# Side-chain replacements in a nanobody against an Hpt domain

The target was an Hpt domain-containing protein from Celeribacter sp., and the binder was a 112-residue nanobody. Structures and effects on binding were all computational predictions, not measurements.

Target sequence: MINISSLKTLENEIGYEDFMEVATLFLSEMDEALEKLPQIKDAPAMGDTLHFLKGASLNLGLTEFSELCISGEHHAKLGQIDAIDSAKIAEVYTASRHCLTDYLSGIGNTD

Starting nanobody: EVQLVESGGGLVQAGGSLRLSCVASGIISSSSIMAWYRQPPGNERDWVATIVGGRTRSADSVKGRFTVSRDNAKNTLYLQMNSLEPEDTATYYCWDMIDRIWGQGTLVTVSS

A model of the two together, with the target as the first chain:
Amino acid sequence: MINISSLKTLENEIGYEDFMEVATLFLSEMDEALEKLPQIKDAPAMGDTLHFLKGASLNLGLTEFSELCISGEHHAKLGQIDAIDSAKIAEVYTASRHCLTDYLSGIGNTD
Amino acid sequence: EVQLVESGGGLVQAGGSLRLSCVASGIISSSSIMAWYRQPPGNERDWVATIVGGRTRSADSVKGRFTVSRDNAKNTLYLQMNSLEPEDTATYYCWDMIDRIWGQGTLVTVSS
């Protein structure tokens, strides 16, 4: 569910304290995007939103979720908005988000 | 293909200001997550600031002195640097975190 190597890479680039704040920004923006996702009826807008979610999730190591975003972006690019299961995307995001926040709490505790 | 080009670097006295620009040549996602990094001479790249949507976060070493902004209509990311110190001397890079593309860098030299 989470690629720890990707998270470590970002942490090493930014530093622990700043990494935690940046990860919070990513999650906040992703949360907002997920709230809007079921309401998007325009295929280009859906594609842009899923492109953002894909990139943000890859930076945070959310590989399973990113695969859903990649698939959804592909469908949106073809105008196949009905093929995009936004409920499933939100479900996997919620699980991935929980796993990530648990991991982030753990690295704070090892200080 | 997207290319990022930084500009605005140069020689400045301590206490001075510079504004760096990062212009994307090509079509980028309107949802891009962008960052500024810097590489001091002989050292590794350090994170400076990130913009995610409409929100920003900056490294403690530059907080209050550097401001990140973006003009989506011009595909341009800015770094306003105030109260510059000799320790800010570095090559500054913009980074597209979504498409994972680095700019070529612009040199900032702060003399005491």
């Amino acid at each position: 569910m989470i690629n720890i190597s990707s998270l470590k890479t970002l942490e090493n680039e930014i530093g622990y304290e700043d990494f935690m704040e940046v990860a919070t920004l990513f999650l906040s923006e992703m949360d907002e995007a997920l709230e809007k996702l079921p309401q998007i009826k325009d295929a280009p807008a859906m594609g842009d939103t899923l492109h953002f979610l894909k990139g943000a999730s890859l930076n945070l190591g959310l590989t399973e979720f990113s695969e859903l975003c990649i698939s959804g972006e592909h469908h949106a690019k073809l105008g196949q908005i009905d093929a995009i299961d936004s409920a499933k995307i939100a479900e996997v995001y919620t699980a991935s988000r929980h796993c990530l926040t648990d991991y982030l709490s753990g690295i704070g505790n090892t200080d | 293909e997207v290319q990022l080009v930084e500009s605005g670097g140069g020689l400045v006295q301590a206490g001075g200001s510079l504004r760096l620009s990062c212009v994307a040549s090509g079509i980028i996602s309107s949802s891009s997550i962008m960052a500024w990094y810097r590489q001091p001479p002989g050292n590794e790249r350090d994170w400076v600031a990130t913009i995610v949507g409409g929100r920003t976060r900056s490294a403690d070493s530059v907080k209050g002195r550097f401001t990140v902004s973006r003009d989506n209509a011009k595909n341009t990311l800015y770094l306003q640097m105030n109260s510059l110190e000799p320790e800010d001397t570095a090559t500054y890079y913009c980074w597209d975190m979504i498409d994972r593309i680095w700019g070529q860098g612009t040199l900032v030299t702060v003399s005491s």

The target's site was helical. It combined nonpolar residues (Ile14, Val22, Leu25, Phe26, Phe52, Ala56) with many acidic ones (Glu13, Glu17, Asp18, Glu21, Glu29, Glu32, Asp48) and the polar His51 and Asn59. The nanobody met it with all three CDR loops and part of its framework.

Numbering is sequential along each chain and follows no antibody scheme. All replacements were in the binder, and each variant was compared with its parent, the best design up to that point. Replacements came in pairs, so their individual roles can only be inferred.

## 1. R55K and D99G

With R55K and D99G, predicted binding fell far below the parent's. In CDR2, Arg55 had lain against target Leu25, hydrogen-bonded to Ser28 and formed salt bridges with Glu29 and Glu32. In CDR3, Asp99 had hydrogen-bonded to target His51. The variant could not be placed reliably, leaving the cause unresolved.

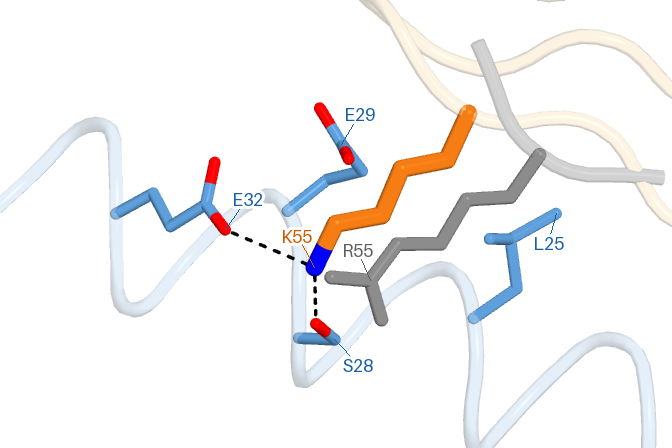
R55K near target Leu25, Ser28, Glu29 and Glu32, with the old side chain gray, the new one orange and target residues blue. Dashes in these pictures mark polar contacts in a single prediction; the text counts only contacts that most of the models share.

## 2. R57K and I98T

R57K with I98T was predicted to help binding. In CDR2, Lys57 kept arginine's contact with target Glu21 and Val22 and added salt bridges to Asp18 and Glu21, a plausible source of the gain. In CDR3, Thr98 met target His51 and Gly55 as isoleucine had. The binder's Ser32 gained a hydrogen bond to His51, while its Asp99 lost one. This variant became the parent.

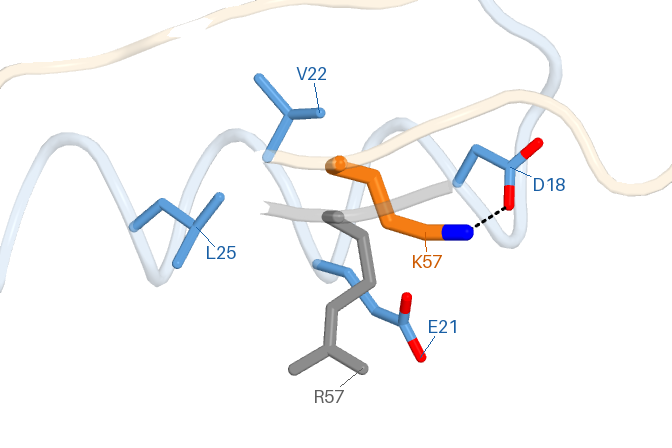
R57K near target Asp18, Glu21, Val22 and Leu25.

## 3. S31A and R100K

The binder was changed by S31A and R100K, with no net effect on predicted binding. In CDR1, Ala31 retained serine's contacts with target Asp48 and His51 and added Phe52. In CDR3, Lys100 hydrogen-bonded to target Asn59, which arginine had only grazed. The added contacts brought no evident advantage, and the parent was kept.

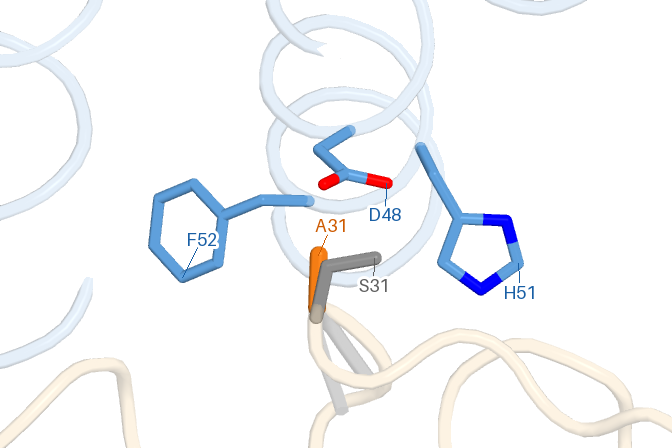
S31A near target Asp48, His51 and Phe52.

## 4. S32R and T50V

S32R and T50V raised predicted binding above the parent's. In CDR2, Thr50 had only brushed target Phe26, whereas Val50 rested against Val22. Exchanging a hydroxyl for a methyl group probably suited this nonpolar patch. In CDR1, Arg32 lost serine's hydrogen bond to target His51, but the backbone at binder Gly54 and Arg55 gained hydrogen bonds to target Glu29. Both replacements were carried forward.

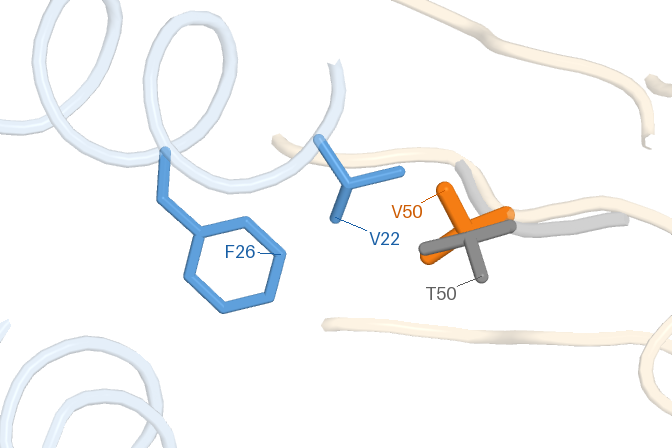
T50V near target Val22 and Phe26.

## 5. R55V and S58N

R55V with S58N was predicted to hinder binding. Val55 still touched target Leu25 and Glu29 but, being short and uncharged, could not replace the salt bridges to Glu29 and Glu32. That loss seems the likelier cause, since the binder's Ser58 had been only marginally in contact with target Asp18 before Asn58 lost touch. The parent stayed.

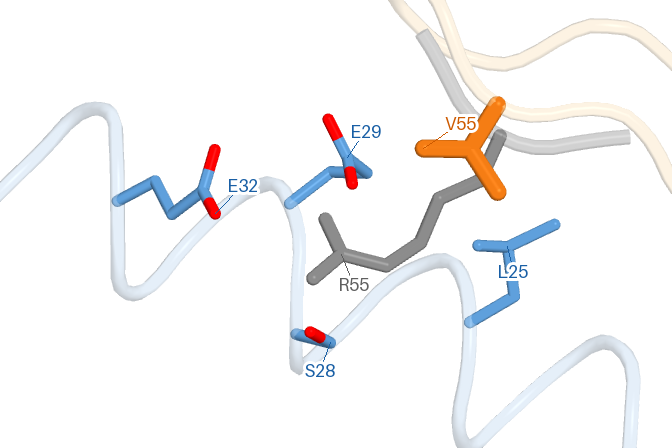
R55V near target Leu25, Ser28, Glu29 and Glu32.

## 6. R55K and T56V

The replacements R55K and T56V impaired predicted binding and were dropped. Lys55 preserved both salt bridges but lost contact with target Ser28, and the backbone hydrogen bonds from binder positions 54 and 55 to Glu29 disappeared. Val56 gave up threonine's faint contact with target Leu25. Charge alone may therefore be insufficient at position 55, where arginine's longer, flat-ended side chain engaged more of the helix.

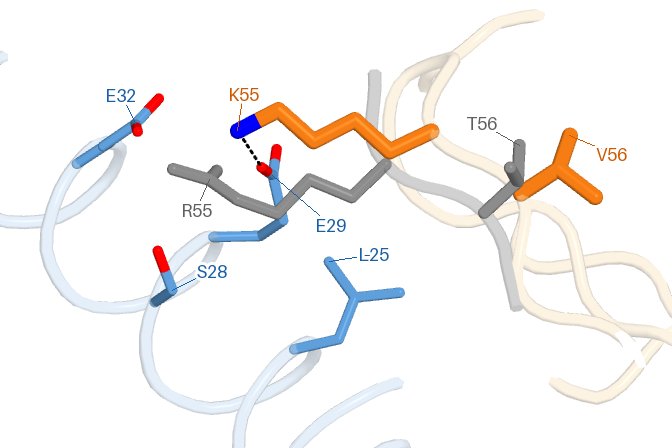
R55K and T56V near target Leu25, Ser28, Glu29 and Glu32.

## 7. V50W and R55K

With V50W and R55K, predicted binding dropped steeply, and the variant was discarded. No dependable pose emerged. The setback exceeded that of variant 6, which also carried Lys55, suggesting that tryptophan was too bulky for the space valine had occupied beside target Val22.

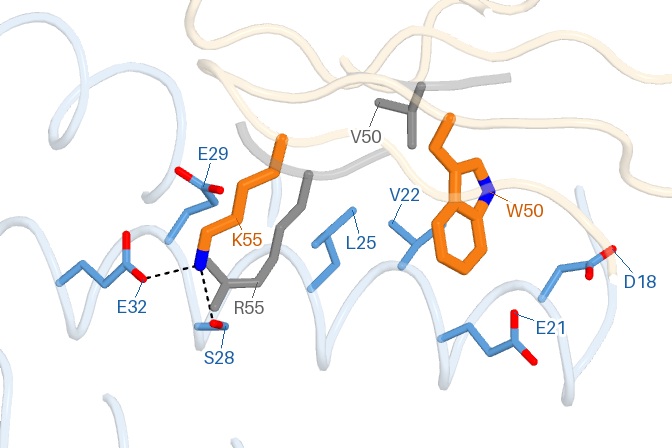
R55K and V50W near target Val22, Leu25, Glu29 and Glu32.

## 8. S31G and V50F

S31G with V50F was predicted to hinder binding severely, so the parent stood. Phe50 reached target Ile14 as well as Val22, but the binder's Lys57 lost contact with Val22, as though the ring had crowded it. Gly31 lost serine's backbone hydrogen bond to target Phe52 and most of its contact with Asp48. Either change could have contributed.

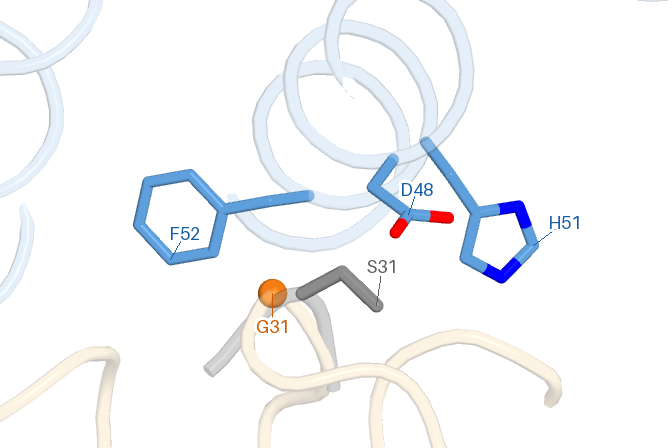
S31G near target Asp48, His51 and Phe52.

## 9. R55L and M97S

The binder received R55L and M97S, and a large impairment of predicted binding followed. The variant had no reliable pose and was set aside. Leucine could not form Arg55's salt bridges, and serine lacked the nonpolar reach with which Met97, in CDR3, had met target Phe26 and Asn59.

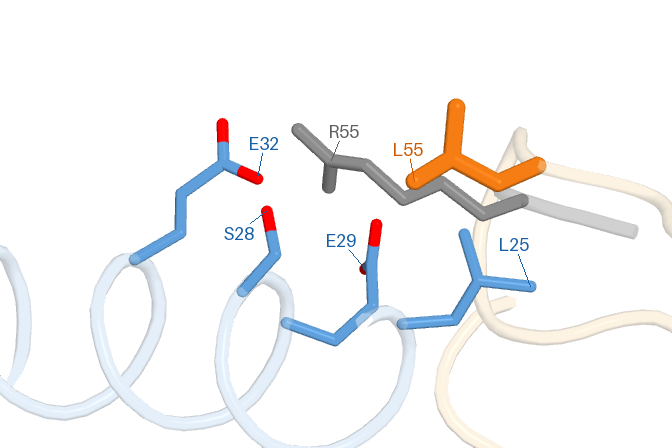
R55L near target Leu25, Ser28, Glu29 and Glu32.

## 10. R32N and V52H

R32N and V52H took predicted binding far below that of the parent, which was retained. Asn32 lost arginine's slight contact with target His51. In CDR2, Val52 had nestled among target Leu25, Phe26, Glu29 and Phe52. His52 hydrogen-bonded to Glu29 but left both phenylalanines, and the whole pose shifted. A polar bond apparently made a poor substitute for this nonpolar fit.

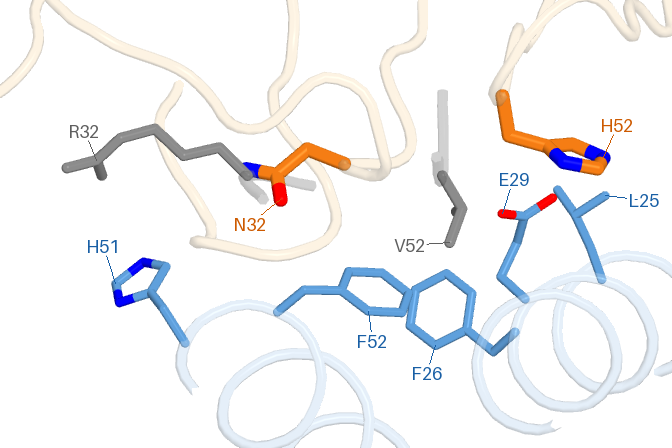
V52H and R32N near target Leu25, Phe26, Glu29, His51 and Phe52.

## 11. S31W and K57N

S31W with K57N was predicted to be binding-neutral and was not adopted. Trp31 made no lasting target contact, and Asn57 traded lysine's salt bridges for a hydrogen bond to target Glu21. Elsewhere, binder Lys63 paired with Glu21 and binder Arg32 met target Phe52. These gains may have compensated; in any case, Lys57 was not indispensable.

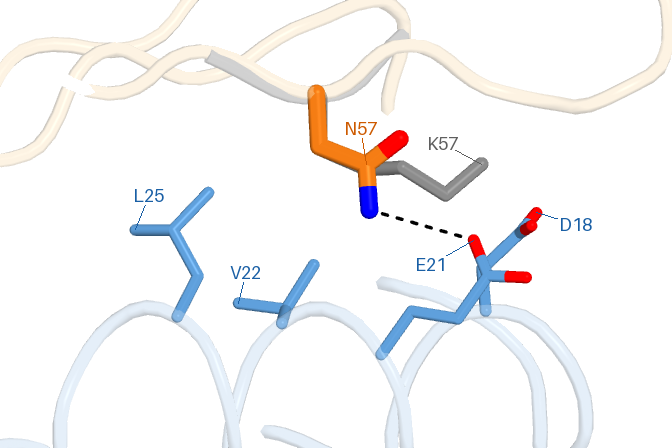
K57N near target Asp18, Glu21, Val22 and Leu25.

## 12. G53N and R55W

The pair G53N and R55W greatly impaired predicted binding and was rejected. Its placement on the target was uncertain. Tryptophan removed the charge facing target Glu29 and Glu32, while asparagine added a side chain where the binder's Gly53 had just skimmed target Glu29 and Phe52, possibly straining CDR2.

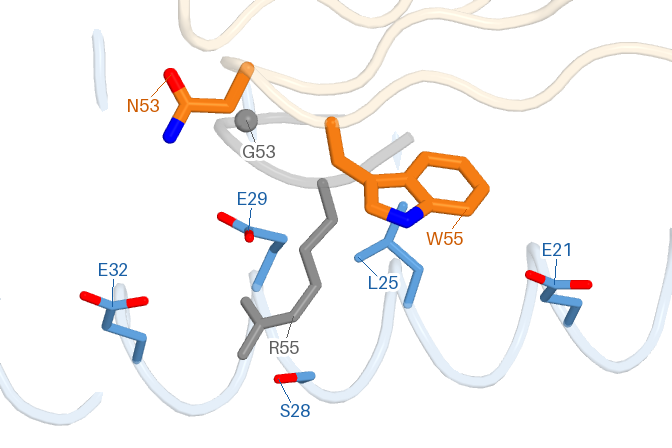
R55W and G53N near target Leu25, Ser28, Glu29 and Glu32.

## 13. A59I and T98G

With A59I and T98G, predicted binding stayed about level, and the parent remained. At the end of CDR2, Ile59 only grazed target Asp18, as alanine had. Gly98 surrendered threonine's close contact with target His51 and Gly55, while binder Asp99 regained its hydrogen bond to His51. A side chain at position 98 thus seemed optional.

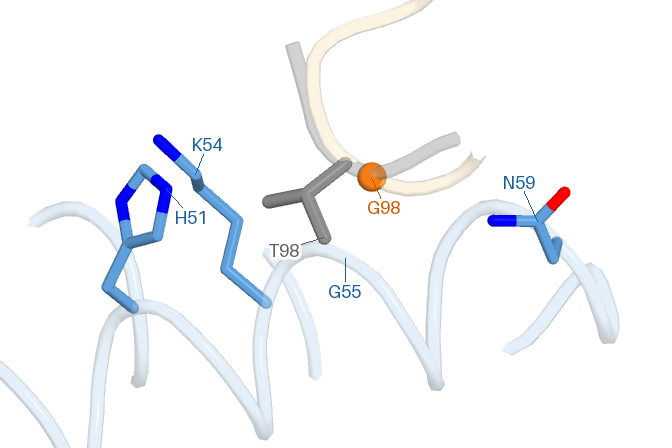
T98G near target His51, Lys54, Gly55 and Asn59.

## 14. V52E and T98H

V52E with T98H was predicted to hinder binding greatly and went no further. No trustworthy pose was found. Glu52 would have put a negative charge beside target Phe26, Phe52 and the like-charged Glu29, a probable mismatch. His98 may also have been too large for threonine's place against target His51 and Gly55.

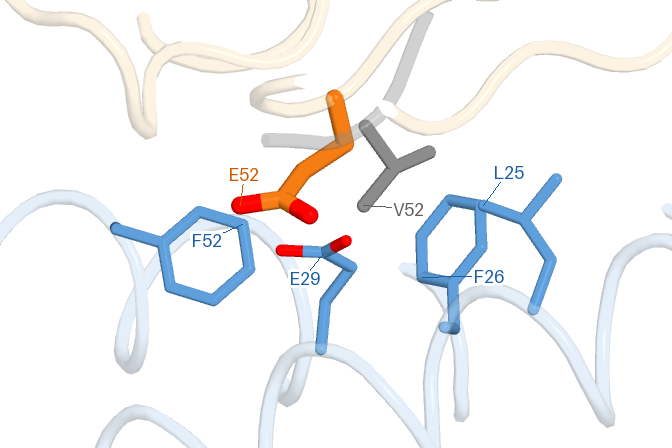
V52E, with the variant laid onto the parent's pose, near target Leu25, Phe26, Glu29 and Phe52.

## 15. S31M and I33Y

The binder was changed by S31M and I33Y, which impaired predicted binding; neither was kept. Met31 lost serine's target contacts. In CDR1, Tyr33 retained isoleucine's contacts with target Phe26, Phe52, Gly55 and Ala56 and added a hydrogen bond to Glu29. However, binder Trp47 and Val50 lost target Val22, and binder Val52 lost target Phe52. The larger ring may have pushed its neighbours off the surface.

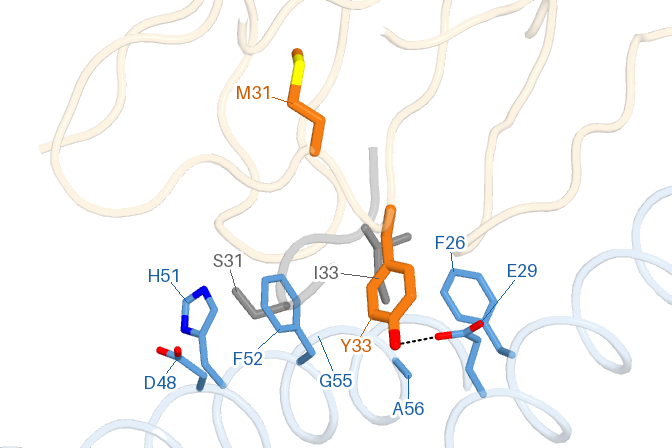
I33Y and S31M near target Phe26, Glu29, Asp48, Phe52 and Ala56.

## 16. S31I and V50I

S31I and V50I lifted predicted binding above the parent's. One carbon larger than valine, Ile50 spanned target Val22 and Phe26, probably filling the space without the crowding suspected of aromatic rings. Ile31 made no steady contact, although binder Arg32 now leaned on target Phe52. Binder Val52 lost target Leu25. This variant became the parent.

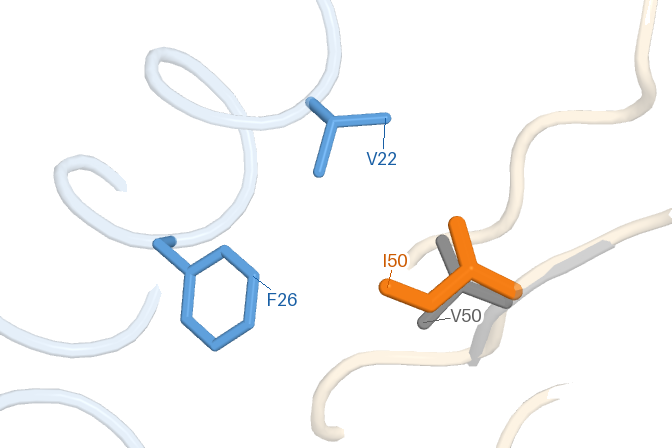
V50I near target Val22 and Phe26.

## 17. G54D and R55Y

G54D with R55Y was predicted to hinder binding sharply, leaving the parent in place. Tyr55 kept target Leu25 and hydrogen-bonded to Glu21, but the salt bridges to Glu29 and Glu32 were gone. Asp54 lost glycine's backbone hydrogen bond to Glu29. The loop had exchanged a positive charge for a negative one, presumably a poor match for this acidic helix.

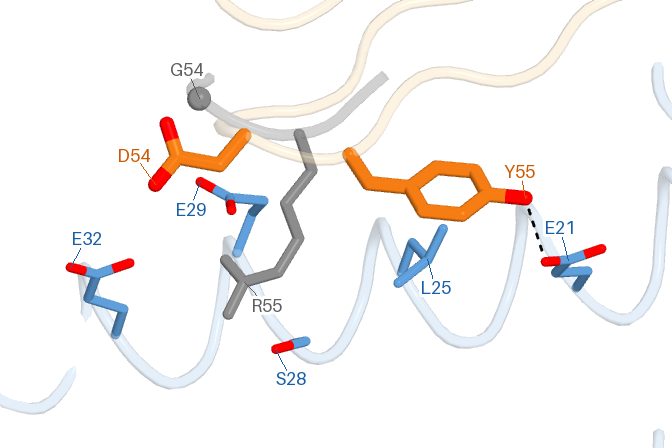
R55Y and G54D near target Glu21, Leu25, Glu29 and Glu32.

## 18. G53P and T98L

The replacements G53P and T98L brought a large impairment of predicted binding and were not retained. Pro53 pressed against target Glu29, and Leu98 added target Phe52 to threonine's contacts. Yet binder Gly54 lost its hydrogen bond to Glu29, and binder Val52 lost target Phe52. Proline's rigid backbone may have distorted CDR2, though leucine could share the responsibility.

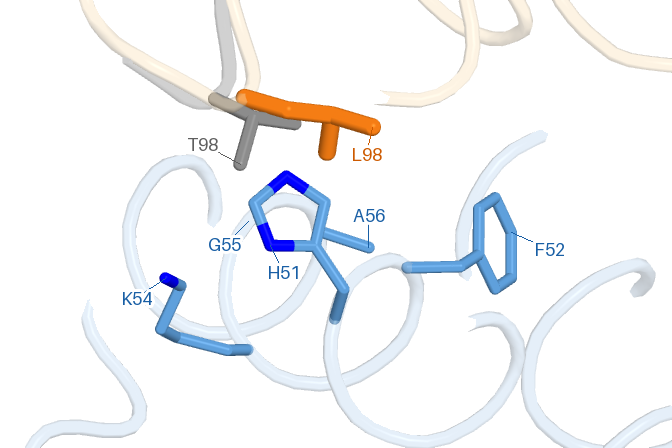
T98L near target His51, Phe52, Gly55 and Ala56.

## 19. S29A and R55F

With S29A and R55F, predicted binding was far below the parent's, and both were dropped. In CDR1, Ala29 lost only slight contacts with target Asp48 and His51. Phe55 lay against target Leu25 and Glu29 without forming salt bridges, and binder Trp47 and Lys57 lost target Val22. The removal of arginine was again the likelier cause.

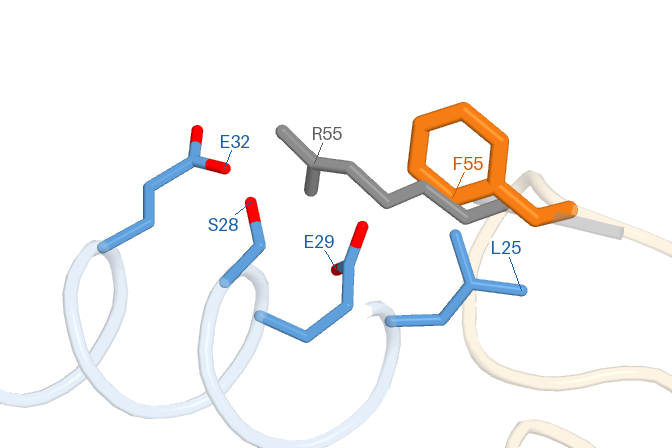
R55F near target Leu25, Ser28, Glu29 and Glu32.

## The resulting design

The best design was variant 16, which differed from the start by S31I, S32R, T50I, R57K and I98T. It was predicted to bind far better than the starting nanobody, with a confidently modelled interface.

Final sequence: EVQLVESGGGLVQAGGSLRLSCVASGIISSIRIMAWYRQPPGNERDWVAIIVGGRTKSADSVKGRFTVSRDNAKNTLYLQMNSLEPEDTATYYCWDMTDRIWGQGTLVTVSS

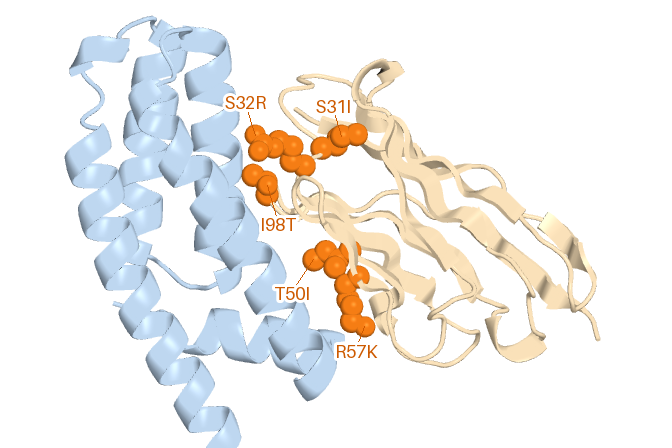
The final complex, with the target pale blue, the binder pale orange and side chains that differ from the start as orange spheres.

## What the target asks of a binder

The predictions favored medium-sized aliphatic side chains over the target's nonpolar patch: binder Ile33, Ile50 and Val52 against target Val22, Phe26, Phe52 and Ala56. Variants with aromatic rings at 33 or 50, or histidine or glutamate at 52, all fared worse, even when they made new contacts.

Along the acidic edge, the predictions favored arginine at binder position 55, bridging target Glu29 and Glu32. Every variant that replaced it lost ground, even with lysine, though each carried a second change. The results also argued for keeping Gly53 and Gly54 and avoiding negative charge in that loop. Binder Lys57 complemented target Asp18 and Glu21, but asparagine was tolerated there in one variant.

In the framework, Tyr37 hydrogen-bonded to target Glu13 and Trp47 covered Ile14 and Val22; neither was varied. In CDR3, Met97 and Arg100 engaged target Asn59, and threonine or glycine sufficed at 98. Position 31 accepted varied side chains. Overall, the predictions favored a snug nonpolar centre flanked by positive charge, without bulk that displaces neighbouring contacts.